Designing a minibinder against a formylmethanofuran dehydrogenase subunit E domain-containing protein

How does a small helical protein grip a surface that mixes charged side chains, nonpolar patches and the backbone of a strand? This site on a formylmethanofuran dehydrogenase subunit E domain-containing protein has all three, and any polar group that gives up its water at the interface needs a new partner.

The target sequence is: MHKELSHEEALFFLNRFHGHIGPYLVLGYRAGLIANRILGDDPFAKRAHTMTGSKTPISCFTDGVQLGSCCTLGKGNITVSDEGEPRVRFELADGSEGIEVCLTDEAKARIATAHDWDGADRLGRQMLTEPEEELFVINHTIPAPADS

The starting binder, 93 residues long, is: SKRAEEIRKLRKEFRKEYKEERKEIRELYKELYKKLKKTGSEEDYNEIRKELDKKFDELEEKLEKENPKAAKYFKKLRKNYDPIALFFTFFAD

Predicted structure:
């Protein structure tokens, strides 16, 4: 079940789950929304694989991906590899279609300038509403056979 | 930000001013996808990419002549999105 959240609703949702607002969290959330648009918004029909590892701040992207896409640890449809990159692959469960969502170099550079909690919070809030094409690089993929 | 707002305005103008080109691209995709459905082949999948790229080349050339700011925007779209992702994001509706 998906309801499009207002800006304020999304920030409350993200903050309540994650404990604060930052750019990786927000961009992960938006990456999940992109997957819902391209691959469909059925919370049971997709899998996600993020490359963030588990070390903050980059791993905050994976929290956002869960909240945006509904690919979650609890449903067993998200996995994480320890590559230290704010990048995610999504695919339909039947393996027929996928996308990979990365950040633009410009977005990464902006995140690198957010040196404290207040700066990260402000940048995350800004990035929630910025044009998608300024933030993301999106590739369509044919997923590898099962086990990939 | 003022940059983000300018981009939103260009995106709206792009979609409004080039409806005929968008319609042609949707019909092309529909035709190529119908063929892919019949064969299931990787060759037909890659043909979709190739034919979309040809249409995006044509649209880009037209934009360069008619609206250089929109052309710059479209080049950025093409840099960041592969042809099928670009189609589904900006042309499929």
């Amino acid at each position: 079940m998906h309801k499009e959240l207002s800006h304020e609703e999304a920030l409350f949702f993200l903050n309540r789950f994650h404990g604060h607002i930052g750019p990786y969290l927000v961009l992960g959330y938006r990456a999940g929304l992109i997957a819902n648009r391209i691959l469909g918004d059925d919370p049971f029909a997709k899998r996600a694989h993020t490359m963030t590892g588990s070390k903050t701040p980059i791993s905050c992207f994976t929290d956002g991906v869960q909240l945006g896409s509904c690919c979650t640890l609890g449903k067993g449809n998200i996995t994480v590899s320890d590559e230290g990159e704010p990048r995610v692959r999504f695919e339909l469960a039947d393996g027929s279609e996928g996308i990979e969502v990365c950040l633009t170099d410009e977005a990464k550079a902006r995140i690198a300038t957010a040196h404290d909690w207040d700066g990260a919070d402000r940048l995350g809030r800004q990035m929630l509403t910025e044009p998608e094409e300024e933030l993301f690089v999106i590739n369509h993929t044919i997923p590898a056979p099962a086990d990939s | 930000s003022k940059r983000a707002e300018e981009i939103r305005k260009l995106r709206k103008e792009f979609r409004k001013e080039y409806k005929e080109e968008r319609k042609e691209i949707r019909e092309l995709y529909k035709e190529l996808y119908k063929k892919l459905k019949k064969t299931g082949s990787e060759e037909d999948y890659n043909e979709i990419r190739k034919e979309l790229d040809k249409k995006f080349d044509e649209l880009e050339e037209k934009l360069e002549k008619e609206n250089p700011k929109a052309a710059k925007y479209f080049k950025k779209l093409r840099k960041n999105y592969d042809p099928i992702a670009l189609f589904f994001t900006f042309f499929a509706d």

All structures and binding effects here are computed rather than measured, so they may be mistaken. Each round makes one mutation in the parent sequence, the best design so far, and is judged against it.

1. Is R11Y tolerated without loss of affinity? No, predicted affinity falls. In the parent sequence, Arg11 of helix 1 forms a salt bridge with target Glu133. Tyrosine has no positive charge to offer that carboxylate, which probably explains the loss, although the mutant cannot be placed reliably on the target. Arg11 stays.

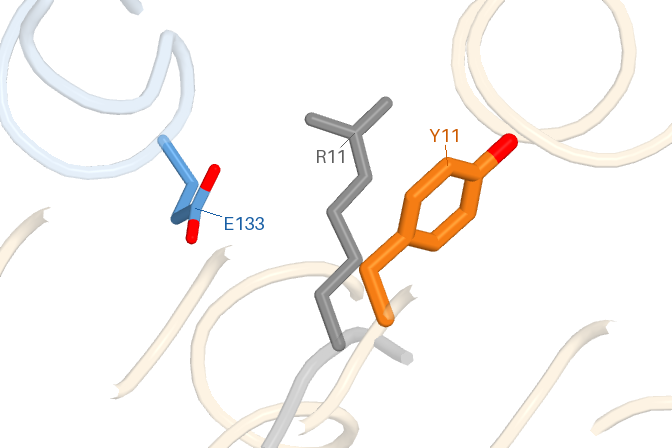
R11Y is shown beside target Glu133, with the old side chain in gray, the new one in orange and the target in blue. These views use one predicted model apiece and draw its polar contacts as dashes; the discussion ignores those that don't recur across predictions.

2. What is the consequence of R3N for target engagement? Engagement is predicted to weaken. The binder's Arg3, in helix 1, only grazes target Glu134, and the asparagine variant yields no trustworthy arrangement of the complex. Arginine's long reach and broad charged tip may suit this acidic patch, but so faint a contact explains little. The parent sequence is unchanged.

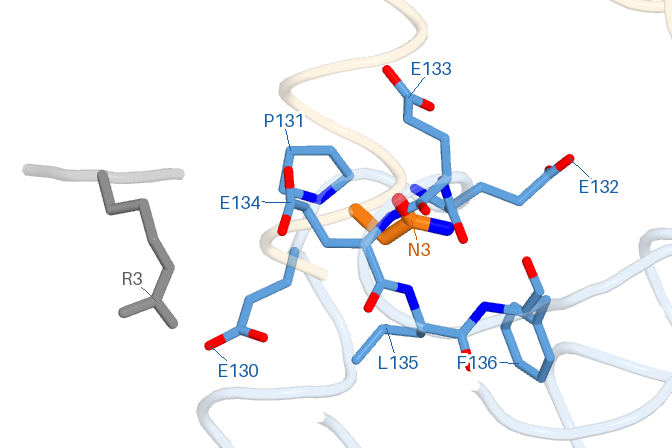
R3N is overlaid on the parent's pose, near target residues Glu130 through Phe136.

3. Does Y81R favour or disfavour binding to the target? It is predicted to disfavour binding. Tyr81, in the binder loop between helices 4 and 5, hydrogen-bonds to target Glu132 and rests against Glu133 and Ile138. Where arginine would sit is uncertain. Despite the neighbouring acids, a positive charge seems a poor exchange for a ring that combines packing with a hydroxyl group. Tyr81 is retained.

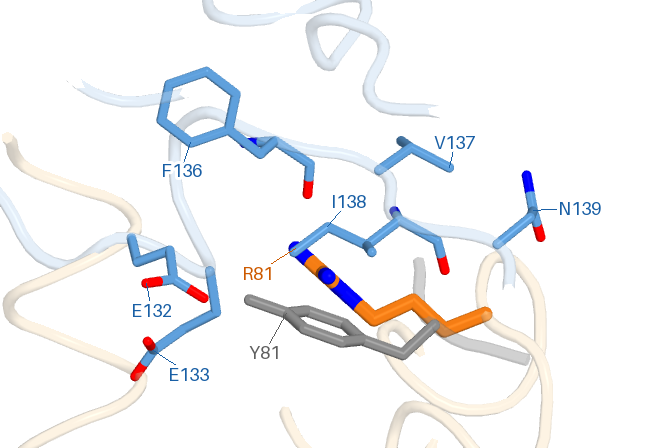
Y81R is overlaid on the parent's pose, with target residues including Glu132, Glu133 and Ile138.

4. What does F88K do to the strength of the complex? It greatly strengthens the modelled complex. Phe88, in binder helix 5, lies against target Ile38, whereas lysine forms a salt bridge with target Glu97. Binder Glu42 also gains contact with target Ile142. The likely reading is that pairing with an acid is worth more here than covering a nonpolar side chain. F88K enters the parent sequence.

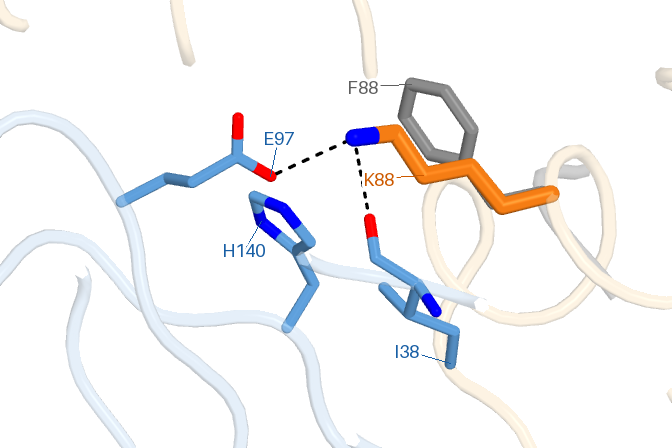
F88K is shown with target Ile38, Glu97 and His140.

5. Is L77F tolerated without loss of affinity? Yes, predicted affinity is about the same. Either side chain in helix 4 leans on target Glu133, but the binder shifts. Its Ala4 and Ile7 leave target Pro131 and its Arg11 approaches the like charge of target Arg37, while its Lys76 and Tyr81 gain packing against target Glu133 and Glu132, respectively. Gains and losses may cancel, and Leu77 stays.

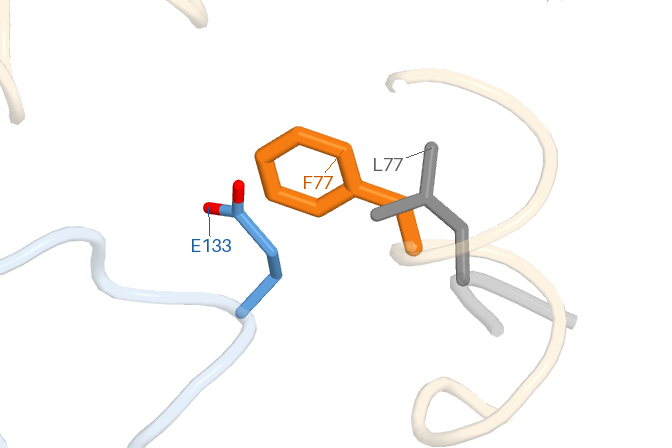
L77F is shown beside target Glu133.

6. How does D93R affect target engagement? Engagement is predicted to be stronger. Neither aspartate nor arginine at the binder's C-terminus holds a lasting contact with the target. Elsewhere, binder Tyr45 gains a hydrogen bond to the backbone of target His140, and binder Glu42 loses touch with target Ile142. Reversing the charge may improve long-range attraction to a glutamate-rich site, though no direct contact shows this. D93R is carried forward with F88K.

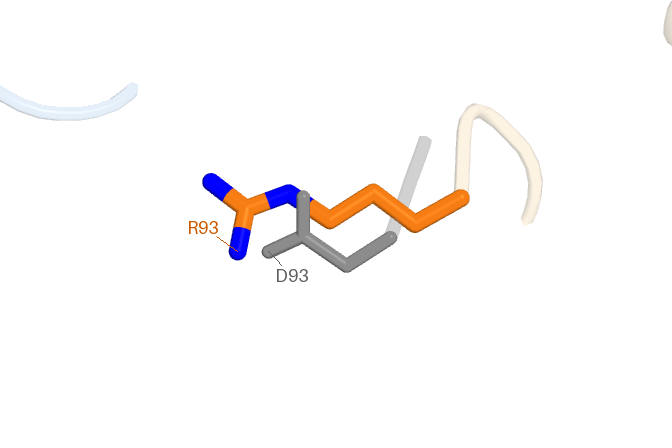
D93R is shown with no target residue close enough to draw.

7. Does A4I favour or disfavour binding? In the prediction, it does neither. Ala4 of binder helix 1 sits against target Pro131, and the larger isoleucine reaches Glu130 as well. Meanwhile binder Ile7 loses its packing against target Glu133, so the added bulk appears to trade one contact for another. The parent sequence keeps Ala4.

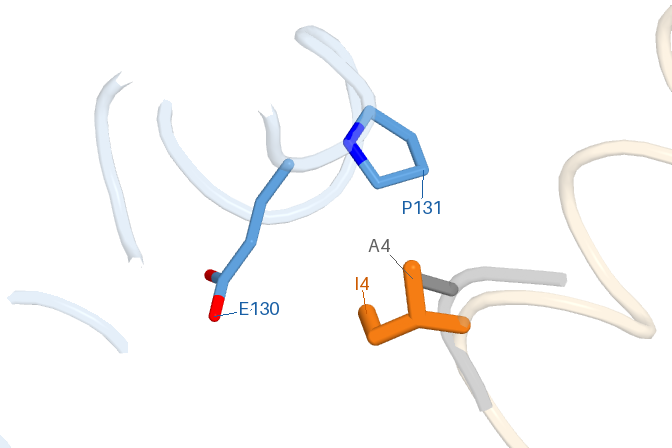
A4I is shown with target Glu130 and Pro131.

8. What does R3K do to the strength of the complex? It weakens the modelled complex. In the current parent sequence, Arg3 forms a salt bridge with target Glu134, and lysine preserves it. Further along helix 1, however, Ile7 loses contact with target Glu133, and Arg8 loses its hydrogen bond to the backbone of target Thr129. With both asparagine and lysine falling short, arginine seems to supply something beyond charge, and it stays.

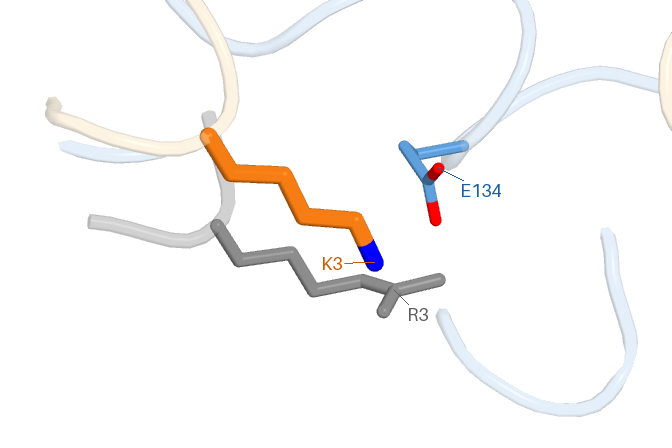
R3K is shown beside target Glu134.

9. Is R11L tolerated without loss of affinity? No, predicted affinity drops sharply. The salt bridge from binder Arg11 to target Glu133 disappears, and leucine finds no stable partner. In the same helix, Ile7 comes away from target Glu133 and Glu134, and Arg8 from target Thr129. Together with R11Y, this suggests that the charge pair helps anchor helix 1 in a way that uncharged bulk cannot. Arg11 is retained.

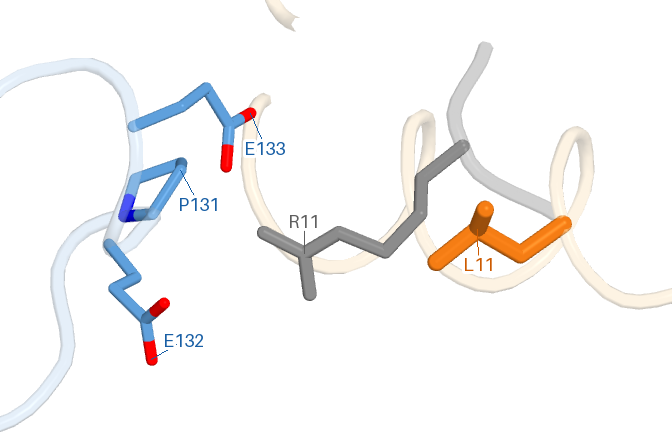
R11L is shown with target Pro131, Glu132 and Glu133.

10. What is the consequence of I84N for target engagement? Much weaker engagement is expected. Ile84, in binder helix 5, presses against target His140, while the mutant has no dependable placement. Asparagine is similar in size but polar, so it probably gives the histidine ring a poorer packing surface and costs more to remove from water. The parent sequence keeps Ile84.

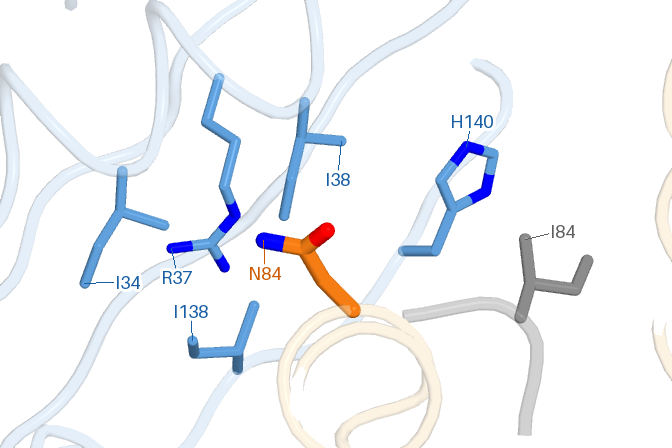
I84N is overlaid on the parent's pose, near target Ile34, Arg37, Ile38, Ile138 and His140.

11. Does Y81N favour or disfavour binding? It strongly disfavours predicted binding. Asparagine in this binder loop still touches target Ile138, but lacks tyrosine's hydrogen bond to Glu132 and its packing against Glu133. The binder also shifts, separating its Arg3 from target Glu134 and its Ala4 and Ile7 from target Pro131. Neither arginine nor asparagine substitutes well, which points to a need for tyrosine's ring and the hydroxyl it positions. Tyr81 stays.

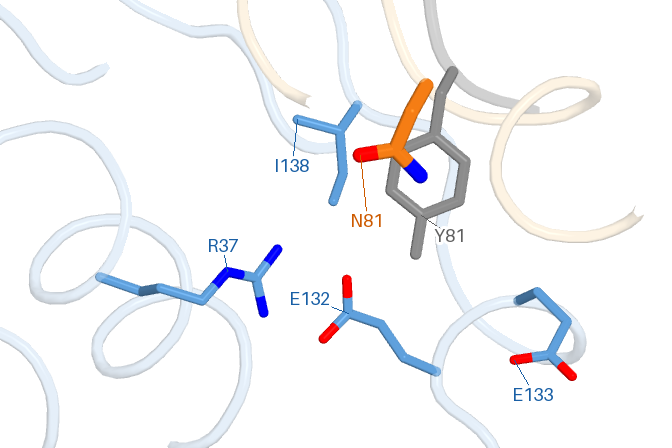
Y81N is shown with target Arg37, Glu132, Glu133 and Ile138.

12. What does K88A do to the strength of the complex? It greatly weakens the modelled complex. Lys88 in the parent sequence pairs with target Glu97 and lies against His140. The mutant's geometry is uncertain, but alanine has neither the charge for the first role nor, presumably, the length for the second. This agrees with lysine's earlier advantage over phenylalanine, and Lys88 is retained.

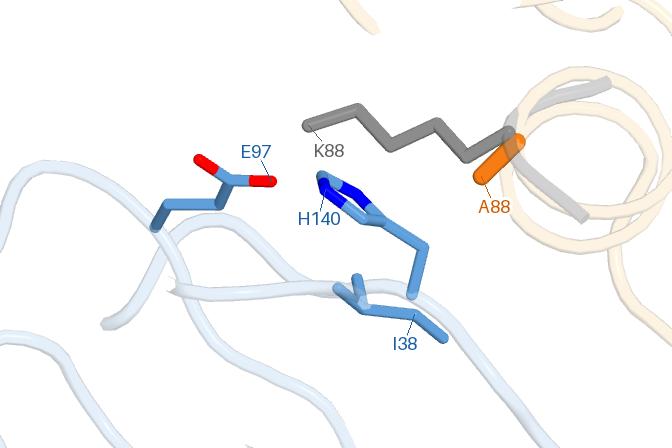
K88A is overlaid on the parent's pose, near target Ile38, Glu97 and His140.

13. Is L36Y tolerated without loss of affinity? Yes, and predicted affinity even improves. Leu36, in binder helix 2, packs against target Ile142, whereas tyrosine only brushes Ile142 and Ser96. A ring with a polar tip may suit a spot where nonpolar and polar surfaces meet, but these light contacts do not account for the gain. L36Y joins the parent sequence.

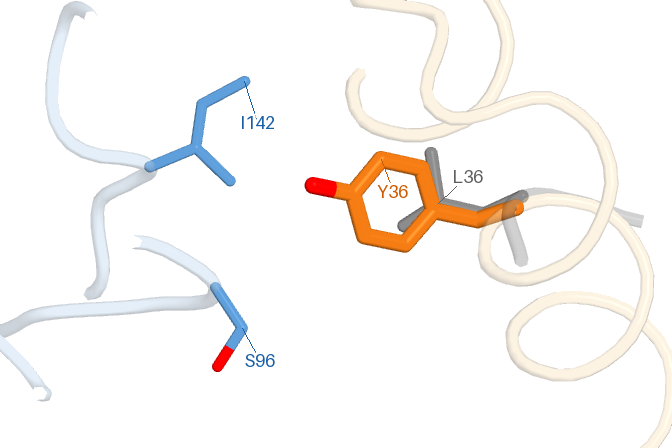
L36Y is shown with target Ser96 and Ile142.

14. How does K54E affect target engagement? Essentially no change is predicted. Neither lysine nor glutamate at this position in binder helix 3 makes a persistent target contact. The mutation makes the binder more negative at no clear cost, which cautions against explaining D93R by net charge alone. Lys54 stays.

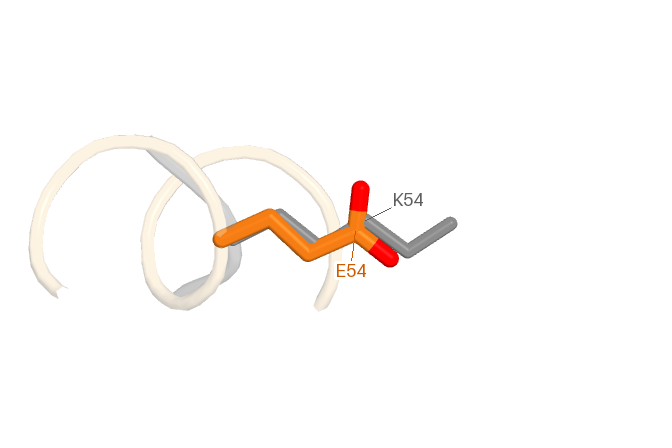
K54E is shown with no target residue close enough to draw.

15. Does D82Q favour or disfavour binding? It is predicted to disfavour binding. Like aspartate, glutamine in this binder loop pairs backbone to backbone with target Ile138, lies against Asn139 and His140, and hydrogen-bonds to the His140 backbone. The local contacts therefore do not explain the result. Farther away, binder Ile7 and Arg8 lose their contacts with target Glu133 and Thr129, respectively, so the longer side chain may subtly disturb the fit. Asp82 is retained.

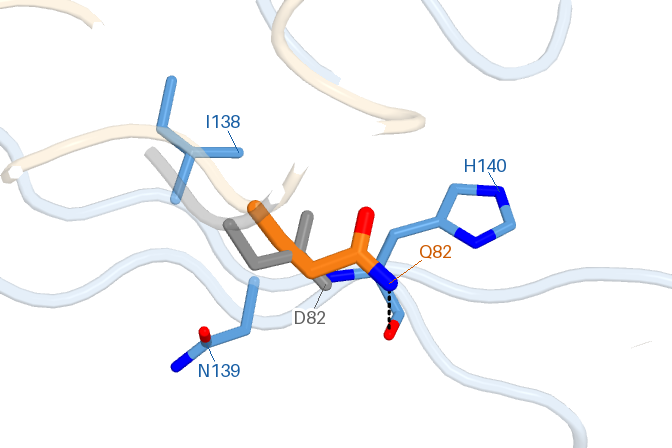
D82Q is shown with target Ile138, Asn139 and His140.

The best design carries L36Y, F88K and D93R, and is predicted to bind far better than the starting binder. Its sequence is: SKRAEEIRKLRKEFRKEYKEERKEIRELYKELYKKYKKTGSEEDYNEIRKELDKKFDELEEKLEKENPKAAKYFKKLRKNYDPIALFKTFFAR

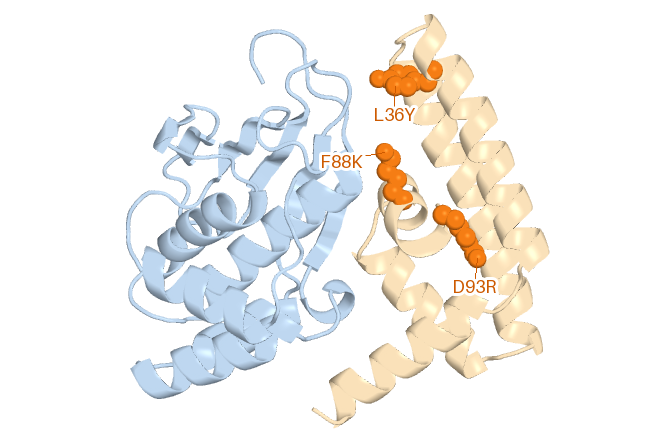
The whole final complex is shown with the target in pale blue, the binder in pale orange and the side chains that differ from the start as orange spheres.

What does this target want from a binder? At its acidic helix, the predictions favour arginine at binder positions 11 and 3, facing target Glu133 and Glu134, and tyrosine at position 81 to combine packing with a hydrogen bond to target Glu132. Along the target strand, the modelled interface rests on backbone pairing of binder Asn80 and Asp82 with Ile138, while binder Tyr45 and the nonpolar Ile84 lie against target His140. Position 88 does best with the length and positive charge of lysine, which reaches target Glu97. Binder Tyr36 and Arg93 are also favoured, for less clear reasons.

Extra bulk at binder positions 4 and 77 brings no predicted benefit. The predictions argue against removing the charge at 11 or 88, putting a polar amide at 84, or giving up the tyrosine at 81. They also discourage R3K and D82Q, mild-looking mutations that keep their own contacts while others are lost along helix 1.